# An antibody Fv against a Bacillota ATP-cone domain-containing protein

Target sequence (residues cited without a prefix): MNDLTKILFDYFKDNDIDPNKVANIIEDAKINVLDEMFGEEGEWVLKKLGSVESFDKEKIFHSIAQTSDSSGAKMNASDVNIIVEDVLKKMKSIKRNVYPTTEIRGYVEEALKEEGYGKVLEAYKNI

Starting Fv (heavy chain H: and light chain L:, each numbered sequentially): VH: EVQLVESGGGLVQPGGSLRLSCAASGFPPDTPTMHWVRQAPGKGLEWVAVIRPSRGSTAYADSVKGRFTISADTSKNTAYLQMNSLRAEDTAVYYCAREKTAKDVPDYYWGQGTLVTVSS VL: DIQMTQSPSSLSASVGDRVTITCRASQDILYFLAWYQQKPGKAPKLLIYSADDLQSGVPSRFSGSGSGTDFTLTISSLQPEDFATYYCQQQFPFSYTFGQGTKVEIK

The predicted pose of the binder on its target:
Amino acid sequence: MNDLTKILFDYFKDNDIDPNKVANIIEDAKINVLDEMFGEEGEWVLKKLGSVESFDKEKIFHSIAQTSDSSGAKMNASDVNIIVEDVLKKMKSIKRNVYPTTEIRGYVEEALKEEGYGKVLEAYKNI
Amino acid sequence: EVQLVESGGGLVQPGGSLRLSCAASGFPPDTPTMHWVRQAPGKGLEWVAVIRPSRGSTAYADSVKGRFTISADTSKNTAYLQMNSLRAEDTAVYYCAREKTAKDVPDYYWGQGTLVTVSS
Amino acid sequence: DIQMTQSPSSLSASVGDRVTITCRASQDILYFLAWYQQKPGKAPKLLIYSADDLQSGVPSRFSGSGSGTDFTLTISSLQPEDFATYYCQQQFPFSYTFGQGTKVEIK
């Protein structure tokens, strides 16, 4: 067993951590360690398989626009950009450098709901 | 009835300045997206600038960047275009265009235009 | 700025002809493209928005197609009142550039 596993086990044991909470505690620690390692070097996205890439707001713009098209409730570009701006504002208020993809998707869903794009929101949840 | 009236055009020498106004009447109080679009005599449409007062943002065509400034006074329902360092190629009829709706359809009311002539 | 290139610059056609005008964007603009009609001395009139959506009050002989970089305006059966100049405009914020225009003349 590697040294890191032993350190984590001893920490959880010594603090009487409920085994059912361990996965979330480790996930939070992973994000915070990556955030510290990247420092203030911009915004980064943690992908599902563990890779980290720079944040690209154009990918969010494209995803929302394409989703609205497929839902039958096409959004004009200016309205899509409002959603992207709302997501960026949320990220700035949090002031972290590393964001899991699922967290960013949650911000998009929140923005679509708040701006009244219910049909697009339902389509977006399914991708 | 809704109306957009451009004013402030005229004859100016190269390197000179003009300020165009677009006065809106018959609209409810709001902060709509506004554009300036120009058309040189016998030529096509050229987008010049946009202002989104609700978002506090502006953008400009590359051909006018650094020389032109778009602004709005929402209390007067008026948009402006400050044009500096004018060149002969800026000669055109300048239209303002005001957003009709905030959602779904990107359509605009258009003014009649005001002529700017830049000539020695 | 996103460059919009229309083809052809002008055309002559007879009443009843099918007319096709193309527009190419210098980068991917998804479906954010509009088509306008302009007659001499008049403001532009919106025909098609979002690449293929017909504006209210526009005759069904007008249609739009395309996505990404290549777009087409089609007039299925040209009428005398369609004698005008047609413009595409990309509507990607914060650059709203027009194509150079296509003059349609009735022969």
């Amino acid at each position: 067993m590697n040294d890191l596993t032993k350190i984590l086990f001893d920490y959880f044991k010594d603090n009487d951590i409920d085994p059912n909470k361990v996965a979330n505690i480790i996930e939070d620690a992973k994000i915070n360690v990556l955030d510290e390692m990247f420092g203030e070097e911009g915004e980064w996205v943690l992908k599902k398989l563990g890779s980290v890439e720079s944040f690209d707001k154009e990918k969010i713009f494209h995803s929302i626009a394409q989703t609205s098209d497929s839902s039958g409730a096409k959004m004009n570009a200016s309205d899509v950009n409002i959603i992207v701006e709302d997501v960026l504002k949320k990220m700035k208020s949090i002031k972290r450098n590393v964001y899991p993809t699922t967290e960013i998707r949650g911000y998009v869903e929140e923005a679509l709901k708040e701006e009244g794009y219910g049909k697009v929101l339902e389509a977006y949840k399914n991708i | 009835e809704v109306q957009l009236v451009e004013s402030g055009g005229g004859l100016v020498q190269p390197g000179g300045s003009l300020r165009l106004s677009c006065a809106a009447s018959g609209f409810p109080p709001d902060t709509p997206t506004m554009h300036w679009v120009r058309q040189a005599p016998g030529k096509g449409l050229e987008w010049v600038a946009v202002i989104r007062p609700s978002r506090g943002s502006t953008a400009y065509a590359d051909s006018v960047k650094g020389r032109f400034t778009i602004s709005a006074d929402t209390s007067k329902n008026t948009a402006y275009l400050q044009m500096n360092s004018l060149r002969a190629e800026d000669t055109a009829v300048y239209y303002c265009a005001r957003e009709k709706t905030a959602k779904d359809v990107p359509d605009y009311y258009w003014g009649q235009g005001t002529l700017v002539t830049v000539s020695s | 700025d996103i460059q919009m290139t229309q083809s052809p610059s002008s055309l002559s056609a007879s009443v009843g002809d099918r007319v096709t005008i193309t527009c190419r964007a210098s980068q991917d603009i998804l479906y954010f493209l509009a088509w306008y009609q302009q007659k001499p001395g008049k403001a532009p009139k919106l025909l098609i928005y979002s690449a293929d959506d017909l504006q209210s009050g526009v005759p069904s002989r007008f249609s739009g197609s395309g996505s990404g970089t290549d777009f087409t305006l089609t007039i299925s059966s040209l009428q005398p009142e369609d004698f005008a100049t047609y413009y595409c405009q990309q509507q990607f914020p914060f650059s709203y550039t027009f194509g150079q225009g296509t003059k349609v003349e009735i022969k």

Every structure and outcome here is a computed prediction, and no binding has been measured.

## Near target Ala77 and Ser78

Q: What happens when L:Gln91 is mutated to Gly?

A: The mutation is predicted to be neutral. This CDR-L3 glutamine only grazes Ala77, and glycine makes no lasting contact. Elsewhere, H:Lys103 trades its hydrogen bond to the Glu115 backbone for one to Asn76, among other shifts. The starting design remains the current lead.

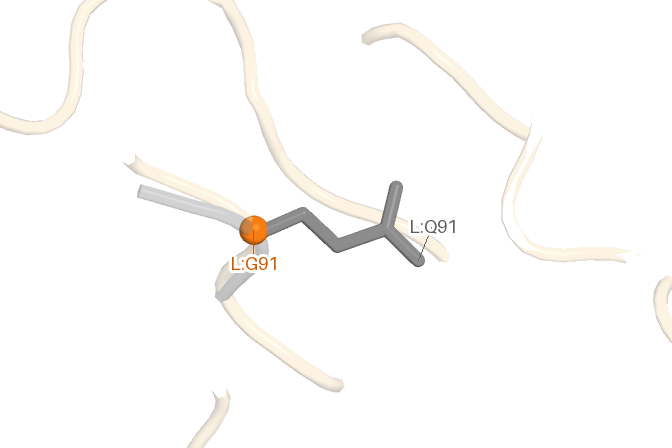
L:Gln91 to Gly, with the old binder overlaid on the new pose and no target residue near enough to draw; close-ups show old side chains in gray, new ones in orange and target residues in blue. These views use one predicted model apiece and draw its polar contacts as dashes; a bond that most other predictions lack is treated as absent in the text.

Q: How does H:Thr33 to Asp fare?

A: It too is predicted to be neutral, and is not kept. The CDR-H1 threonine has no stable target contact, while aspartate hydrogen-bonds to Ser78, as H:Arg52 now does. Polar groups must shed water to pair up, which may cancel the gain.

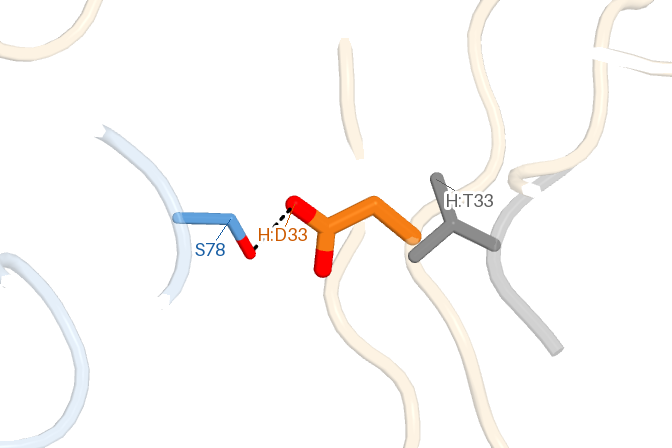
H:Thr33 to Asp, beside target Ser78.

## Around the target's Lys74 loop

Q: What does L:Tyr31 to Pro do?

A: It is predicted to be strongly deleterious. This CDR-L1 tyrosine rests against Ala65, Asp69 and Lys74, and hydrogen-bonds to Ser68 and the Met75 backbone. With proline, the Fv has no reliable placement on the target. Proline lacks the aromatic ring and hydroxyl, and may also distort the loop.

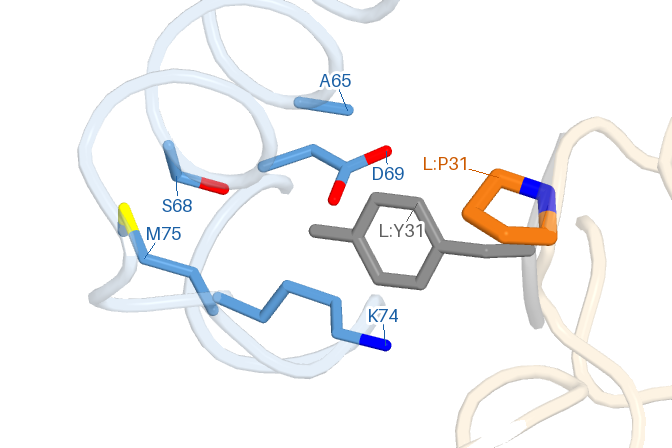
L:Tyr31 to Pro, overlaid on the earlier pose, with target Ala65, Ser68, Asp69, Lys74 and Met75.

Q: And L:Tyr31 to Val?

A: Valine is also predicted to be strongly deleterious, leaving the binding mode uncertain. It is hydrophobic without proline's backbone constraint, but probably too short to span the helix and loop that tyrosine touches, and its side chain cannot hydrogen-bond.

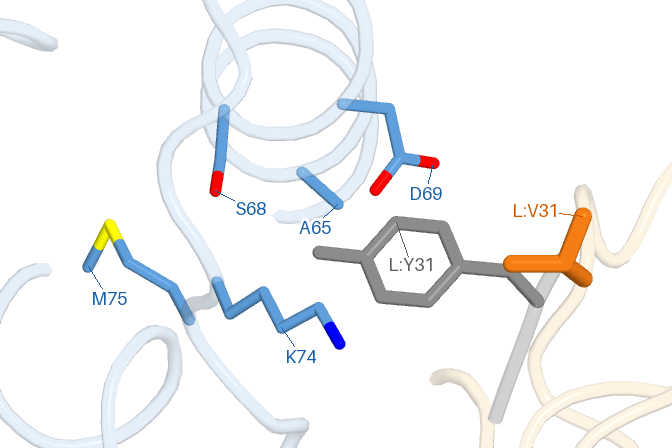
L:Tyr31 to Val, with target Ala65, Ser68, Asp69, Lys74 and Met75.

Q: What follows from L:Asp53 to Ile?

A: The predicted effect is neutral, so the current lead stands. A salt bridge from CDR-L2 to Lys74 gives way to nonpolar contact with the same residue. Lysine's long hydrocarbon stem can suit isoleucine, and L:Asp52 is still there to pair with the charge.

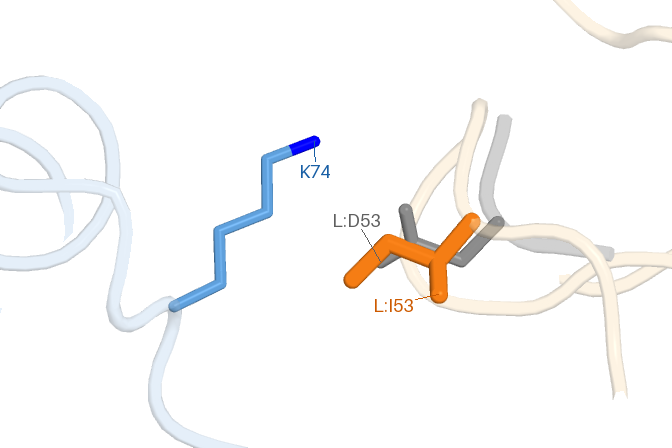
L:Asp53 to Ile, beside target Lys74.

Q: What about the neighbouring mutation, L:Asp52 to Ile?

A: This one is predicted to be deleterious. The salt bridge to Lys74 goes, and isoleucine merely brushes the lysine. L:Ser50 also stops packing against Lys74, and H:Lys103 loses its Glu115 bond, though H:Ser57 gains one to Glu85. Position 52 seems poorly placed to replace charge pairing with packing.

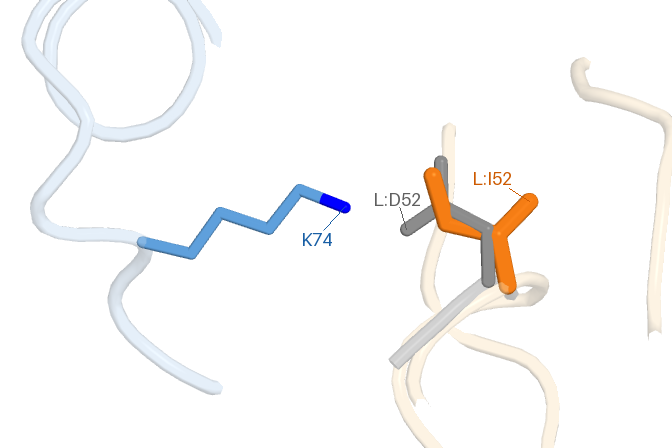
L:Asp52 to Ile, beside target Lys74.

Q: How does L:Tyr31 to Asn turn out?

A: The variant is predicted to be strongly deleterious, with no trustworthy pose. Asparagine can hydrogen-bond, but it lacks the reach and broad face that tyrosine brings to Ala65, Asp69 and Lys74. Polarity alone appears insufficient.

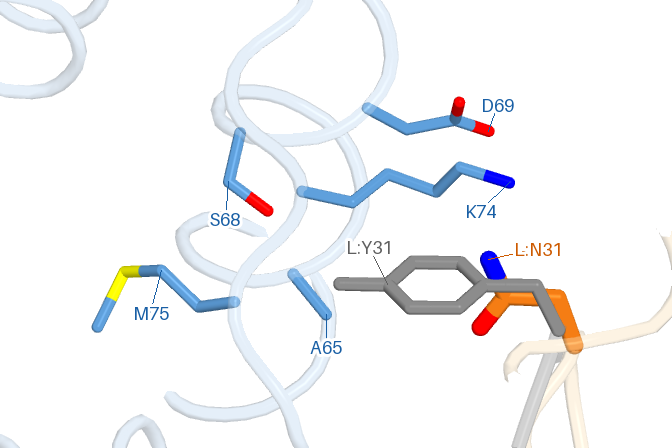
L:Tyr31 to Asn, overlaid on the earlier pose, with target Ala65, Ser68, Asp69, Lys74 and Met75.

## CDR-H3 and target Glu115

Q: What is the effect of H:Lys103 to Ile?

A: It is predicted to be deleterious. Lysine hydrogen-bonds to the Glu115 backbone and lies against Tyr117, whereas isoleucine holds no steady contact. H:Arg55 also loses its salt bridge to Glu85. A long, flexible side chain with a polar tip probably reaches this patch better than a short, branched one.

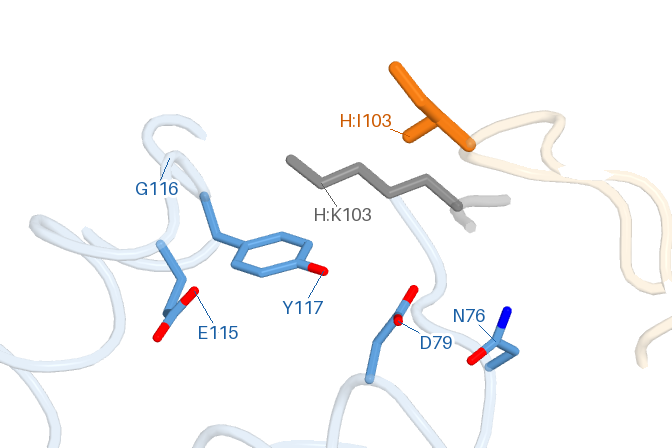
H:Lys103 to Ile, with target Asn76, Asp79, Glu115, Gly116 and Tyr117.

## The target helix from Glu58 to Gln66

Q: What comes of L:Leu30 to Thr?

A: The mutation is predicted to be deleterious. Leucine sits against His62; threonine keeps that contact and adds Gln66, while L:Asp28 also meets His62. H:Lys103 loses its Glu115 bond, but that happens in a neutral variant too. The contacts leave the result unexplained, though leucine's larger nonpolar surface may matter.

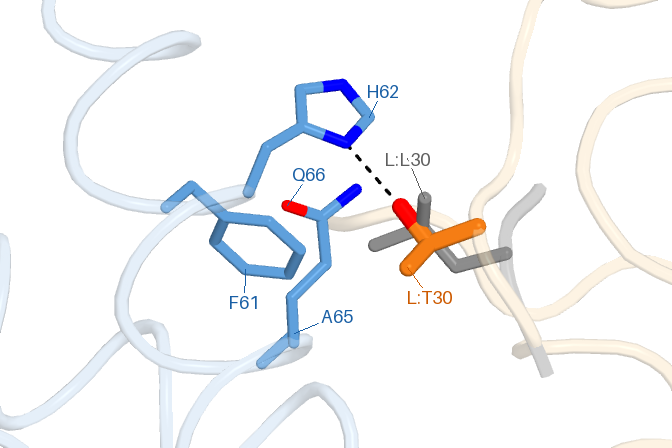
L:Leu30 to Thr, with target Phe61, His62, Ala65 and Gln66.

Q: What does L:Pro93 to Lys do?

A: It is predicted to be beneficial, and the variant becomes the current lead. Proline in CDR-L3 touches Ala77 and Asn81. Lysine instead lies along Glu58 and Phe61 and forms a salt bridge with Glu58, while H:Arg52 gains a hydrogen bond to Ser78. Pairing with the acidic Glu58 is the likely benefit.

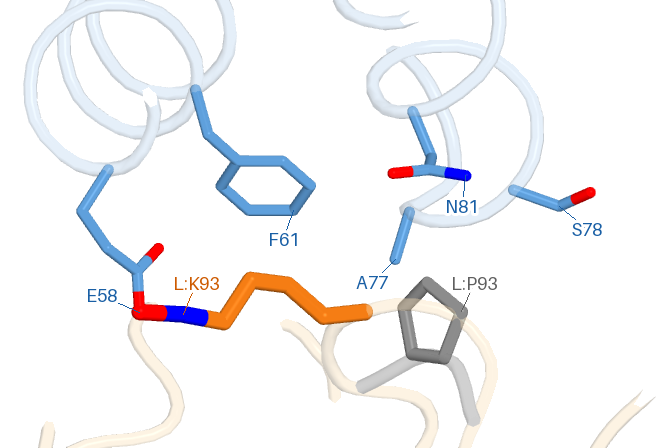
L:Pro93 to Lys, with target Glu58, Phe61, Ala77, Ser78 and Asn81.

## Within CDR-H3

Q: How does H:Lys100 to Tyr fare?

A: This mutation is predicted to be beneficial and joins L:Lys93 in the current lead. Neither residue at position 100 contacts the target consistently in this comparison, so the effect is probably indirect, perhaps through loop shape. H:Glu99 gains a hydrogen bond to Ser78 and H:Arg52 a salt bridge to Glu85. L:Lys93 loses its packing but keeps its salt bridge.

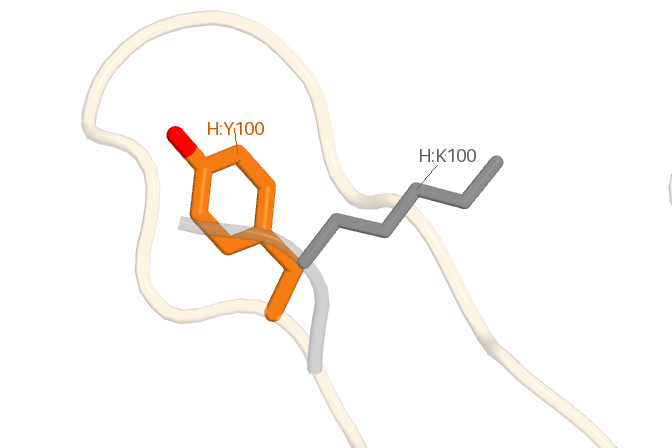
H:Lys100 to Tyr, with no target residue near enough to draw.

## CDR-L1 against the target helix

Q: What does L:Leu30 to Thr do alongside L:Lys93 and H:Tyr100?

A: Here it is predicted to be strongly deleterious. Leucine again touches His62, but the threonine variant has no dependable pose. Both backgrounds favor leucine, suggesting that its modest contact understates its role.

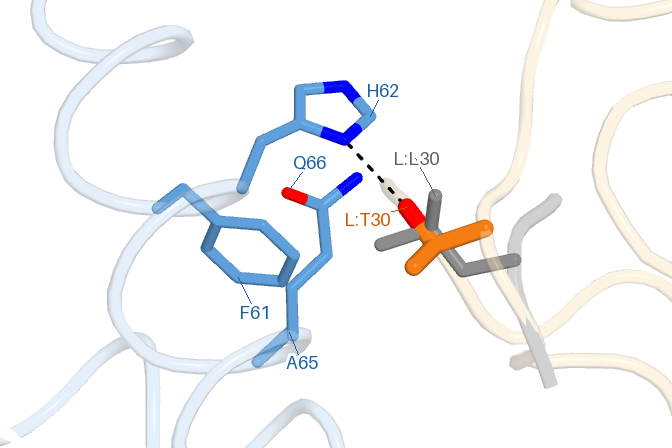
L:Leu30 to Thr in this background, with target Phe61, His62, Ala65 and Gln66.

Q: What happens with L:Phe32 to Tyr?

A: The change is predicted to be strongly deleterious. Phenylalanine nestles among Phe61, Ala65, Asn76 and Ala77, while with tyrosine the complex cannot be placed with confidence. The only addition is a hydroxyl, so this largely nonpolar site may lack room or a partner for it.

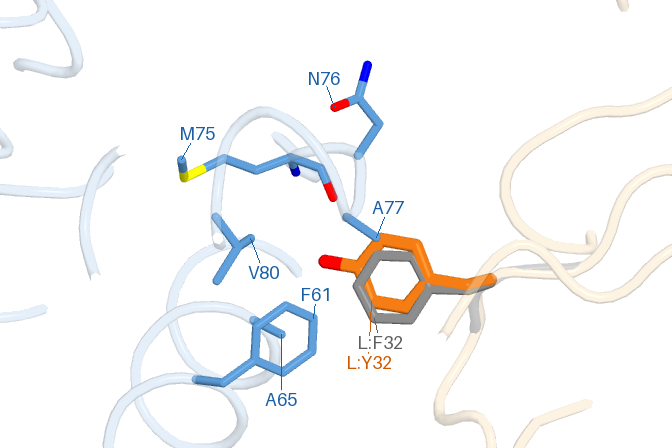
L:Phe32 to Tyr, overlaid on the earlier pose, with target Phe61, Ala65, Met75, Asn76, Ala77 and Val80.

Q: And L:Tyr31 to Lys?

A: Lysine is predicted to be strongly deleterious, again without a credible pose. In the current lead, tyrosine keeps its earlier contacts and also packs against Met75. Lysine offers length and a hydrogen-bond donor, but no ring. Together with proline, valine and asparagine, it suggests a need for tyrosine's shape as well as its polarity.

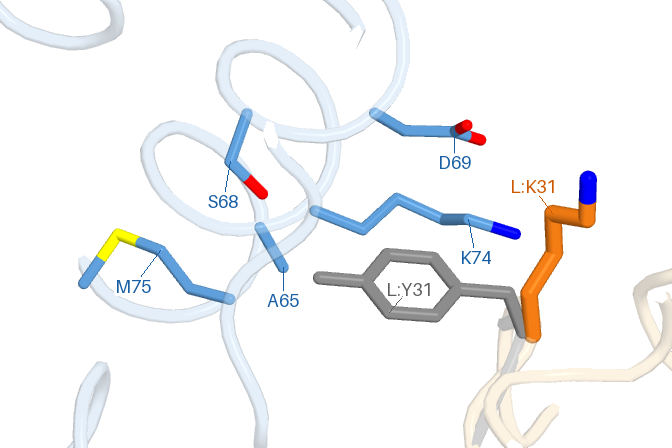
L:Tyr31 to Lys, overlaid on the earlier pose, with target Ala65, Ser68, Asp69, Lys74 and Met75.

## CDR-L3

Q: What is the result of L:Phe92 to Tyr?

A: The variant is predicted to be beneficial and takes over as the current lead. Phenylalanine leans on Phe61 and His62. Tyrosine keeps the Phe61 contact and hydrogen-bonds to Glu58 and His62, although L:Tyr31 loses its Met75 packing. Polar partners for the hydroxyl probably explain why the same swap plays out differently here than at L:Phe32.

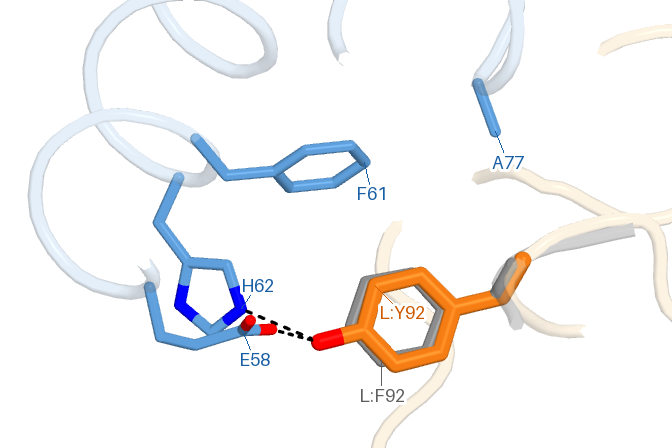
L:Phe92 to Tyr, with target Glu58, Phe61, His62 and Ala77.

Q: How does L:Gln91 to Gly behave in this background?

A: Once neutral, it is now predicted to be strongly deleterious, and is not kept. Both residues only skim Ala77, so contacts do not explain the drop. With the rigid L:Pro93 gone, glycine might loosen CDR-L3 too much to hold L:Tyr92 and L:Lys93 in place.

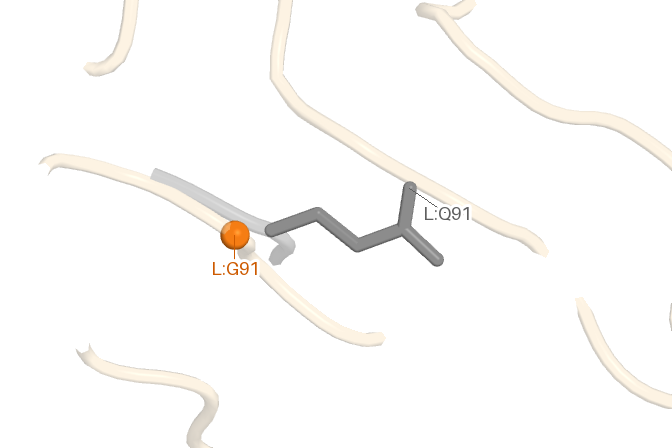
L:Gln91 to Gly in this background, with no target residue near enough to draw.

## The whole interface

The best design carries L:Pro93 to Lys, H:Lys100 to Tyr and L:Phe92 to Tyr. It is predicted to be far better than the start, with a confidently modelled interface.

Final Fv: VH: EVQLVESGGGLVQPGGSLRLSCAASGFPPDTPTMHWVRQAPGKGLEWVAVIRPSRGSTAYADSVKGRFTISADTSKNTAYLQMNSLRAEDTAVYYCAREYTAKDVPDYYWGQGTLVTVSS VL: DIQMTQSPSSLSASVGDRVTITCRASQDILYFLAWYQQKPGKAPKLLIYSADDLQSGVPSRFSGSGSGTDFTLTISSLQPEDFATYYCQQQYKFSYTFGQGTKVEIK

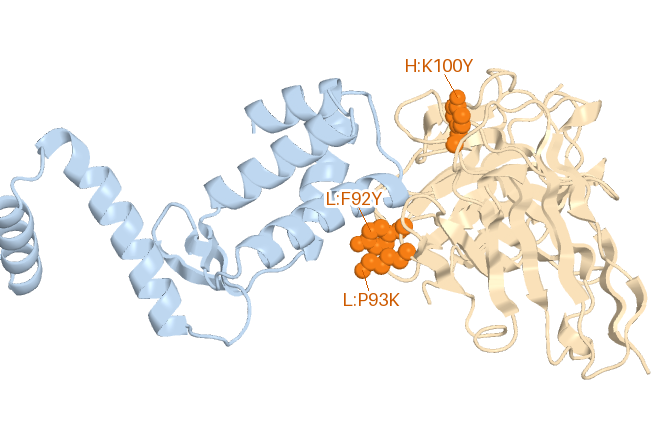
The final complex, with the target in pale blue, the binder in pale orange and side chains that differ from the start as orange spheres.

The predictions favor an aromatic center in CDR-L1: L:Tyr31 bridging the Ser68 helix and the Lys74 loop, L:Phe32 against Phe61 and Ala77, and nonpolar L:Leu30 at His62. Nearby, they favor partners for Glu58, namely the hydroxyl of L:Tyr92 and the positive charge of L:Lys93. Target Lys74 is best met by an acid at L:Asp52, while position L:53 tolerates isoleucine.

On the heavy chain, they favor a long, polar H:Lys103 reaching Glu115 and Tyr117, and tyrosine at H:100, which in the final model bonds to Asn76 through its backbone. H:Arg55 pairs with Glu85, Asp86 and Glu115, and H:Glu99 bonds to Asn76 and Ser78, though neither is tested by mutation.

The predictions argue against nonaromatic residues at L:31, a hydroxyl on the L:32 ring, threonine at L:30, isoleucine at L:52 or H:103, and glycine at L:91 in the final background.